Researcher: This site on a copper-binding protein from Pseudomonadota mixes aromatic rings with acids and amides, so a nanobody must cover greasy surface without stranding polar groups.

The target is MTATLKLAAALAALAIVPASSHAHHSFAMFDQQNERWIEGTVAEFQWTNPHTFIQVSVQQNGRAVVWSLEGGSPNILSRNGWRRTALQPGDKVRILLYPLRNGQPGGTFVEVHKEDGSVYYYHG

The starting nanobody is QVQLVESGGGLVQAGGSLRLSCAASGFILSNARVHWYRQAPGKEREWVAAISGGGGFTHYADSVKGRFTISRDNAKNTVYLQMNSLKPEDTAVYYCNVFQMLSLDDPLHYWGQGTQVTVSS

Predicted complex (target, then binder):
């Protein structure tokens, strides 16, 4: 954590939310014992460091809710057969995930099943 | 170090039953998702069933639904596959497969060596 001491000068800096690096350090936020399936449409596949994300639009109670699903680095995923082109906006998917313990729409993805029958496993 | 050992396979007549076990050593199964896969000669490996780490969620391939039951006994560090109403097409080597994430960058993934199931007509 290298948050600059500029933050000490003012709380006017709205941007200090280091969520992604903390997600790497705090895997306990995911509930690995109570897996969940969601079905939806890929809104974005963020192929970024240090962590990747799948944003999935899921219909819940007549509304679209975006689930933010986190994975490890591109290096981890690439070793396990993923590429930045594995998912595209508009892909219809069914995803096995470990949900956030706080109940918000999100978690870490484990298996991504595409409409054409192809499957991407976190472990390859 | 880590070992998964399947057992309980054998030769059985169509309509019969077998109970497969997947016992883990060097690894605690209670937080791990466990799958059964099978592979018949000359065919691709096929997913059969899965059970969540907590044991509250089970899933089955359509070809076995209603006939096979996956369960776990965490005290024995073992997962079971009860196979009833067996058919010749269930003939395969059955493998257990364990997945657990220690962190986003450290997924653990292990296979057993398999147990043969042969169903005669």
């Amino acid at each position: 954590m290298t948050a600059t001491l500029k933050l000490a000068a003012a709380l006017a800096a709205l941007a200090i939310v280091p969520a992604s690096s903390h997600a790497h350090h705090s895997f306990a936020m995911f509930d690995q014992q109570n897996e969940r399936w969601i079905e939806g449409t890929v809104a974005e596949f963020q192929w970024t460091n240090p962590h990747t994300f799948i944003q999935v639009s899921v219909q819940q109670n007549g509304r679209a809710v975006v689930w933010s699903l986190e994975g490890g680095s591109p290096n981890i995923l690439s070793r396990n057969g993923w590429r930045r082109t594995a998912l595209q906006p508009g892909d219809k998917v069914r995803i096995l995930l470990y949900p956030l313990r706080n109940g918000q729409p999100g978690g870490t993805f484990v298996e991504v099943h595409k409409e054409d029958g192809s499957v991407y496993y976190y472990h390859g | 170090q880590v070992q998964l050992v399947e057992s309980g396979g054998g030769l059985v007549q169509a309509g019969g039953s077998l109970r497969l076990s997947c016992a883990a050593s060097g690894f605690i199964l209670s937080n791990a998702r466990v799958h059964w896969y099978r592979q018949a000669p000359g065919k691709e490996r096929e997913w059969v069933a899965a059970i969540s780490g907590g044991g509250g969620f089970t899933h089955y391939a359509d070809s076995v639904k209603g006939r096979f039951t996956i369960s776990r006994d965490n005290a024995k560090n073992t997962v079971y596959l009860q196979m009833n109403s067996l058919k010749p097409e269930d003939t395969a080597v059955y493998y257990c497969n364990v997945f657990q994430m220690l962190s986003l960058d450290d997924p653990l993934h292990y296979w057993g060596q398999g147990t043969q199931v042969t169903v005669s007509s």

Modeller: Every structure and outcome here is a computed estimate, and none has been measured. Numbering runs sequentially along each chain, not by an antibody scheme. The binder's CDR1 and CDR2 meet target Q33, N34 and E35, while CDR3 lies against target F27, Y98, Y122 and H123. Each trial is compared with the parent, the best design so far.

Researcher: Binder N31, in CDR1, hydrogen-bonds to target Q33. With N31->Y, does the predicted hold change?

Modeller: Not really, so the parent stays. The ring rests against Q33, and that packing may offset the lost hydrogen bond.

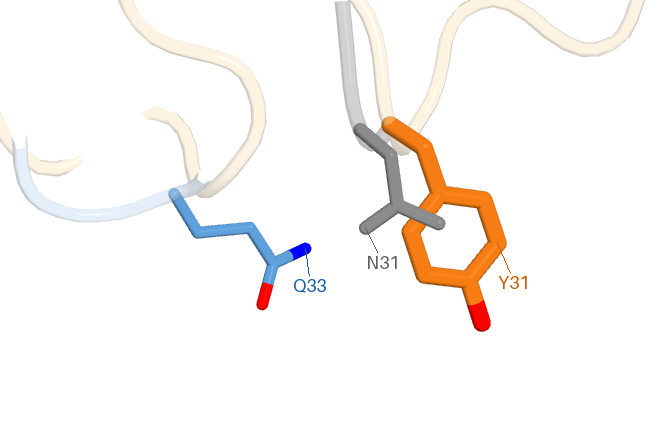
N31->Y beside target Q33, with the old side chain gray, the new one orange and target residues blue. The close-ups each come from a single predicted structure, whose polar contacts are dashed; the text goes by what most predictions agree on, which may be fewer bonds.

Researcher: Binder S103, in CDR3, grazes target F27. Does S103->T hurt or help?

Modeller: It hurts badly in the prediction and is dropped. No reliable bound arrangement emerges, and serine's faint contact doesn't explain why an added methyl costs so much.

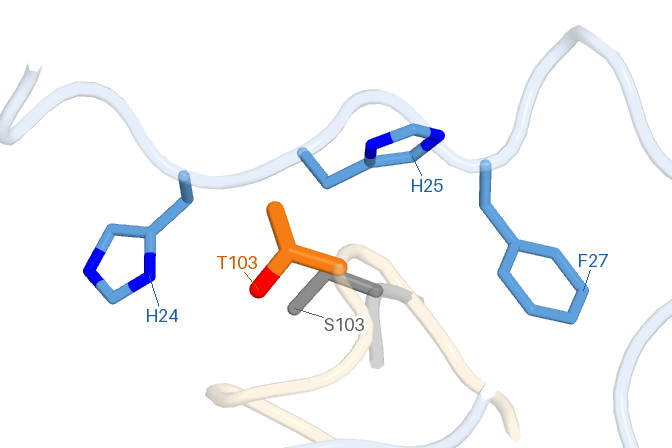
S103->T with target H24, H25 and F27.

Researcher: Binder H109, in CDR3, lies against target H123 and hydrogen-bonds to it. How does H109->Y rate?

Modeller: Beneficial, most likely, and it enters the parent. Tyrosine keeps the packing, though no hydrogen bond appears in this model. Its larger ring may cover the target histidine better.

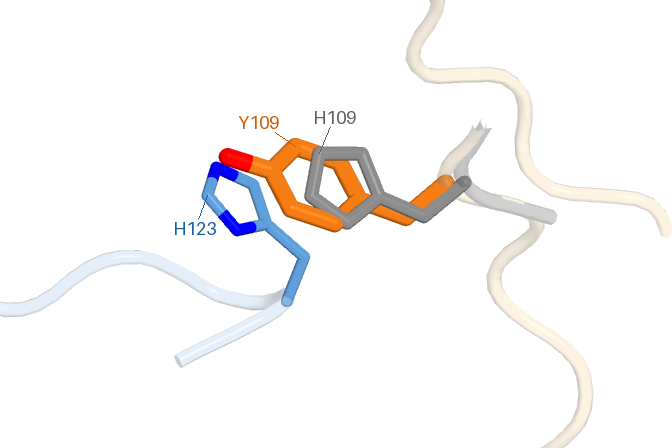
H109->Y at target H123, with the old binder laid onto the new pose.

Researcher: Binder L104, in CDR3, nestles among target F27, F30, H51, E70 and G71, its backbone hydrogen-bonded to Y122. Is L104->Q better, worse or a tie?

Modeller: Far worse, as predicted, so leucine stays. The complex has no trustworthy pose. A polar amide probably pays to shed water without recovering that cost against the phenylalanines.

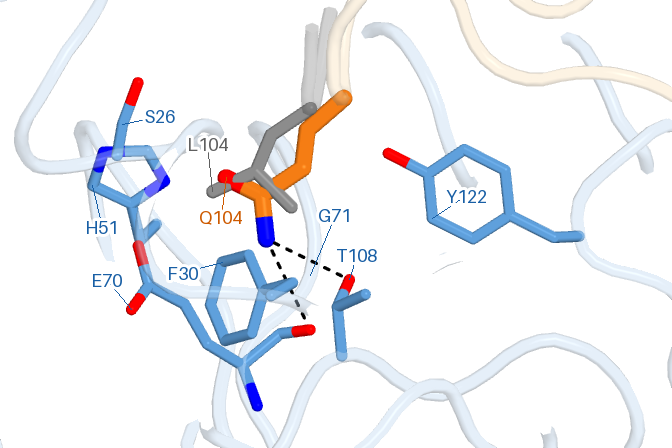
L104->Q with target S26, F30, H51, E70, G71, T108 and Y122.

Researcher: Back at binder S103, which skims target F27, does S103->L alter the hold?

Modeller: Yes, the predicted hold falls sharply, and the mutation is discarded. The binder can't be placed with confidence. Leucine may be too bulky here, though the contacts don't establish that.

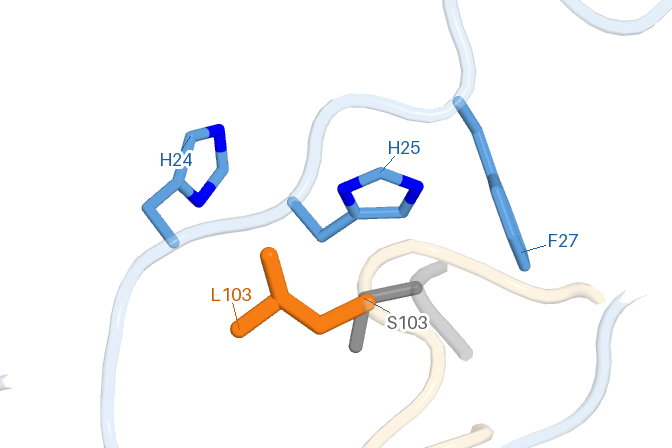
S103->L with target H24, H25 and F27.

Researcher: Binder G53, in CDR2, just brushes target Q33. Does G53->A help or hurt?

Modeller: It helps in the prediction and is carried forward. Alanine lightly touches Q32 and Q33, while binder N31 and G54 lose hydrogen bonds to Q33. Those contacts hardly explain a gain, but replacing flexible glycine may steady the loop.

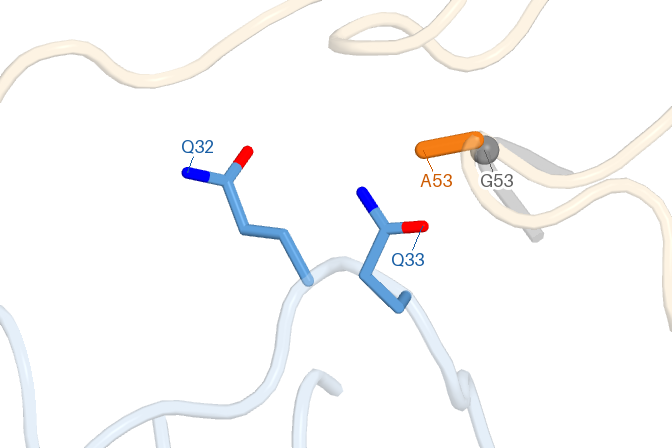
G53->A beside target Q32 and Q33.

Researcher: How would you rate S103->G, which removes the serine side chain from beside target F27?

Modeller: Neutral, most likely, so serine remains. Glycine still grazes F27, suggesting that the hydroxyl contributes little.

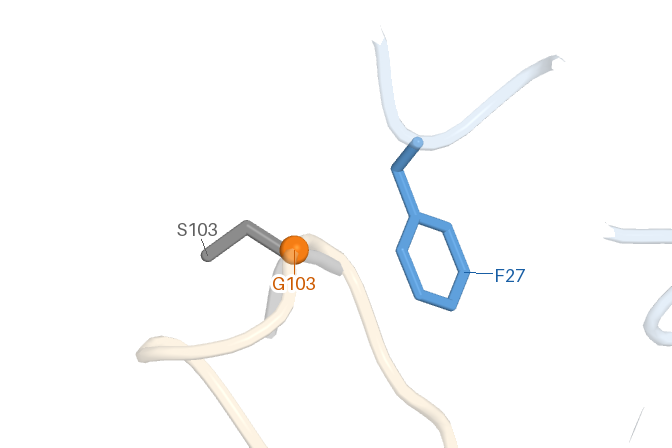
S103->G beside target F27.

Researcher: Binder L102, in CDR3, also makes only glancing contact with target F27. Better, worse or a tie for L102->D?

Modeller: Much worse by prediction, and it isn't kept. Aspartate still brushes F27, and binder M101 even gains contact with target T108. The contacts don't account for the loss. Perhaps a charge is unwelcome near that ring, or leucine supports the loop's shape.

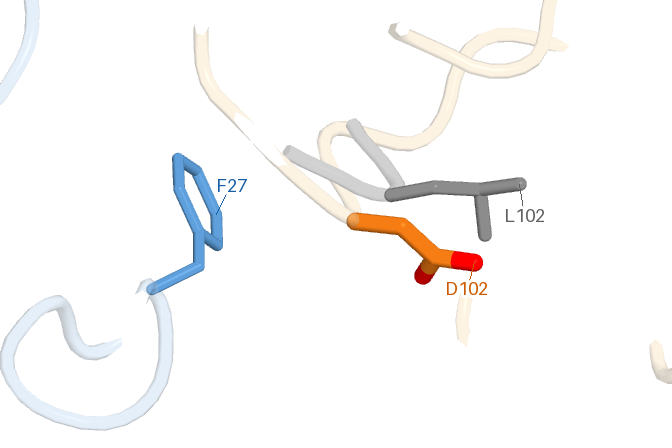
L102->D beside target F27.

Researcher: Binder V34, in CDR1, has no lasting contact with the target. Does V34->M change the hold?

Modeller: The modelled hold is about the same, so valine stays. Methionine makes no steady contact either. Binder N31 regains its hydrogen bond to target Q33, and binder R33 and M101 settle against target E35 and Q32 respectively, without evident benefit.

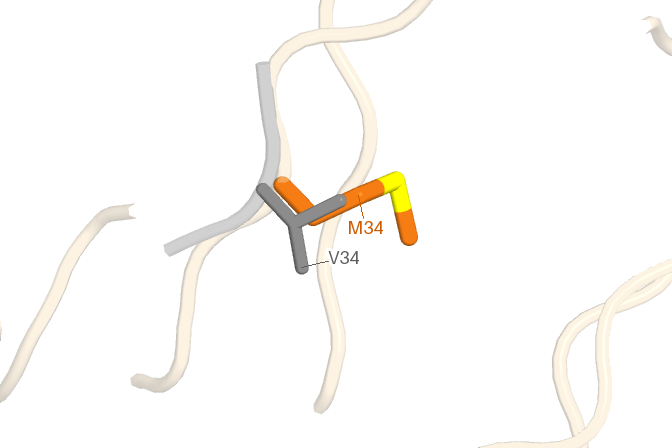
V34->M, with no target residue close enough to draw.

Researcher: In this parent, binder N31 only skims target Q33. Does N31->V hurt or help?

Modeller: It is predicted to hurt and is left out. Valine loses steady contact altogether. Asparagine and tyrosine can both reach Q33, whereas a short, branched hydrocarbon apparently offers it little.

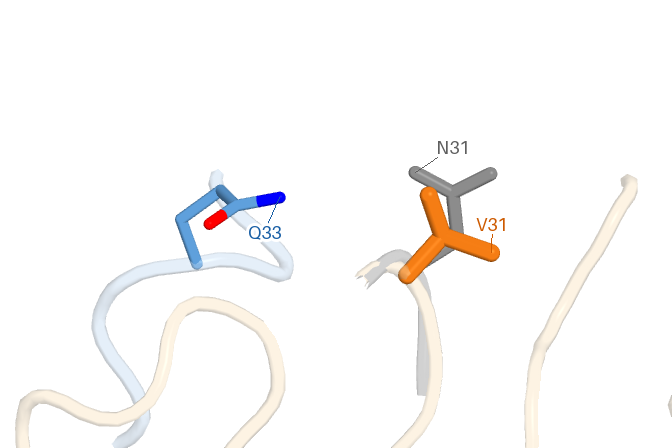
N31->V near target Q33.

Researcher: Binder P107, in CDR3, rests on target Y122. What is your rating of P107->I?

Modeller: Most likely beneficial, and it joins the parent. Isoleucine contacts both Y122 and H123, and binder M101 picks up target T108. The longer nonpolar side chain plausibly covers the neighbouring rings more fully.

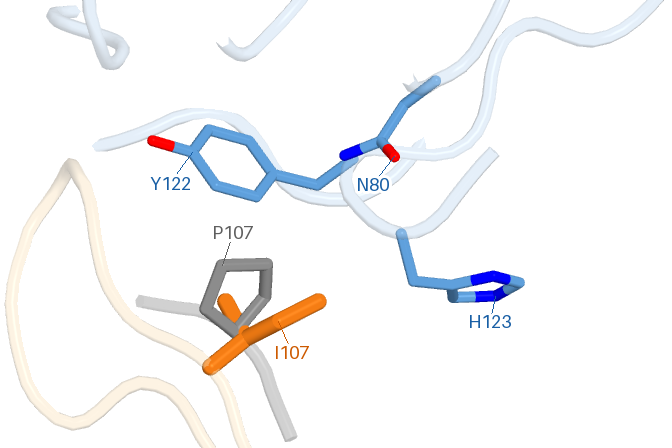
P107->I with target N80, Y122 and H123.

Researcher: Binder V34 still has no steady target contact. On the new parent, is V34->M better, worse or a tie?

Modeller: A predicted tie, leaving the parent unchanged. Methionine again stays out of the interface, which probably explains the indifference.

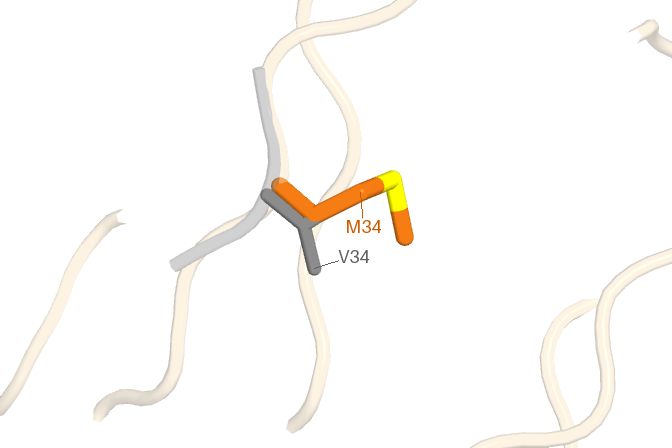
V34->M on the updated parent, with no target residue near enough to draw.

Researcher: Binder L104 still sits among target F27, F30, H51, E70 and G71. Does L104->Y make a difference to the hold?

Modeller: Yes, the computed hold weakens, so leucine is retained. Tyrosine keeps the backbone bond to Y122, adds packing with G72 and Y122 and hydrogen-bonds to E70, but loses F30. Elsewhere, binder R33 loses a salt bridge to target E111, binder F99 leaves target Y122, and binder M101 leaves target T108. The large ring seems to fit at its neighbours' expense.

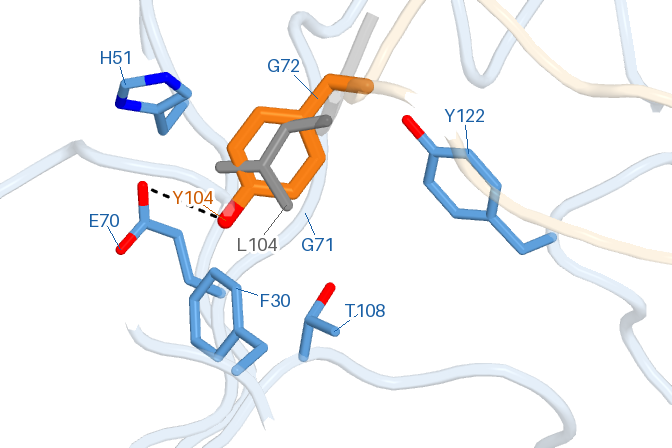
L104->Y with target F30, H51, E70, G71, G72, T108 and Y122.

Researcher: Binder Y109 now both lies against target H123 and hydrogen-bonds to it. Does Y109->T help or hurt?

Modeller: It hurts, according to the prediction, and tyrosine stays. Threonine makes no steady contact. It has a hydroxyl too, but probably lacks the reach of histidine or tyrosine.

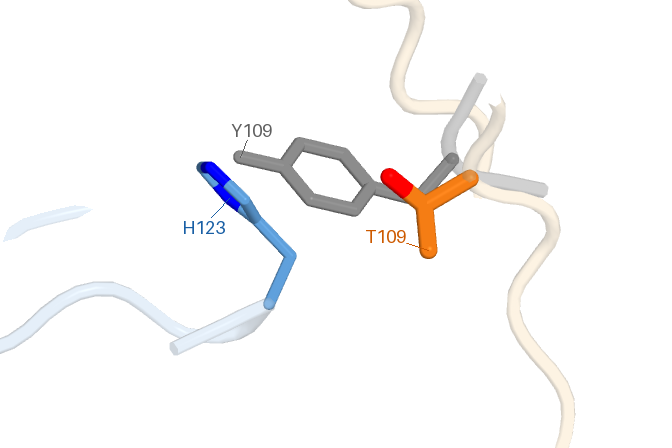
Y109->T near target H123.

Researcher: Binder S103 still grazes target F27. How does S103->T rate on this parent?

Modeller: Neutral, most likely, and it isn't adopted. Threonine touches F27 just as lightly. The same mutation fared far worse on the starting design, so its effect may depend on the surrounding residues or on how firmly the pose is predicted.

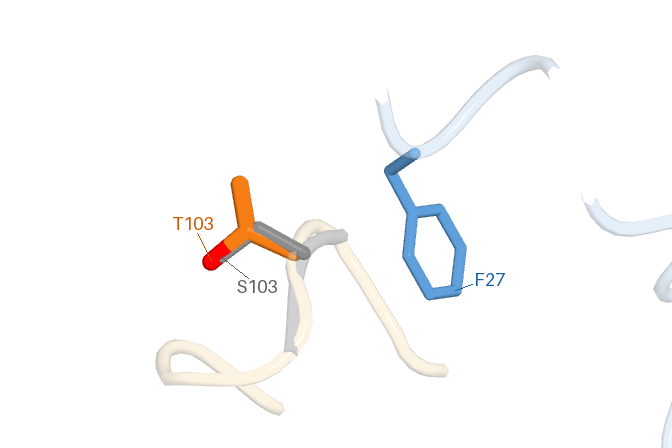
S103->T on the updated parent, beside target F27.

Researcher: Which design comes out best overall?

Modeller: The one carrying G53->A/P107->I/H109->Y, which is predicted to bind far better than the start, with a confidently modelled interface.

Its sequence is QVQLVESGGGLVQAGGSLRLSCAASGFILSNARVHWYRQAPGKEREWVAAISAGGGFTHYADSVKGRFTISRDNAKNTVYLQMNSLKPEDTAVYYCNVFQMLSLDDILYYWGQGTQVTVSS

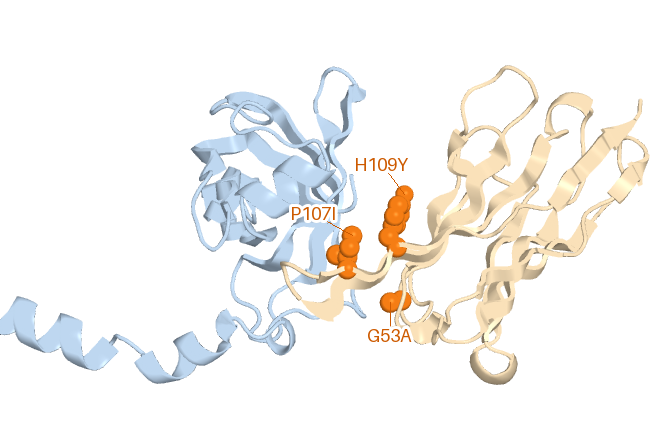
The final complex, with the target pale blue, the binder pale orange and side chains that differ from the start as orange spheres.

Researcher: What does this target want from a binder?

Modeller: The predictions favor a largely nonpolar CDR3 face over the target's rings. That means leucine at binder 104 beside target F27 and F30, isoleucine at 107 across Y122 and H123, and tyrosine at 109 against H123. Binder F99 and M101 extend this face, and D105 hydrogen-bonds to the target S73 backbone, though none of these is tested by mutation.

At the polar edge, binder R33 forms salt bridges with target E35 and E111, and binder H59 hydrogen-bonds to E35, both also untested. Alanine is favored over glycine at binder 53, beside target Q33.

The predictions argue against glutamine or tyrosine at binder 104, aspartate at 102, leucine at 103, valine at 31 and threonine at 109. A small residue looks safest at 103, and a new hydrogen bond need not pay if it disturbs the packing around it.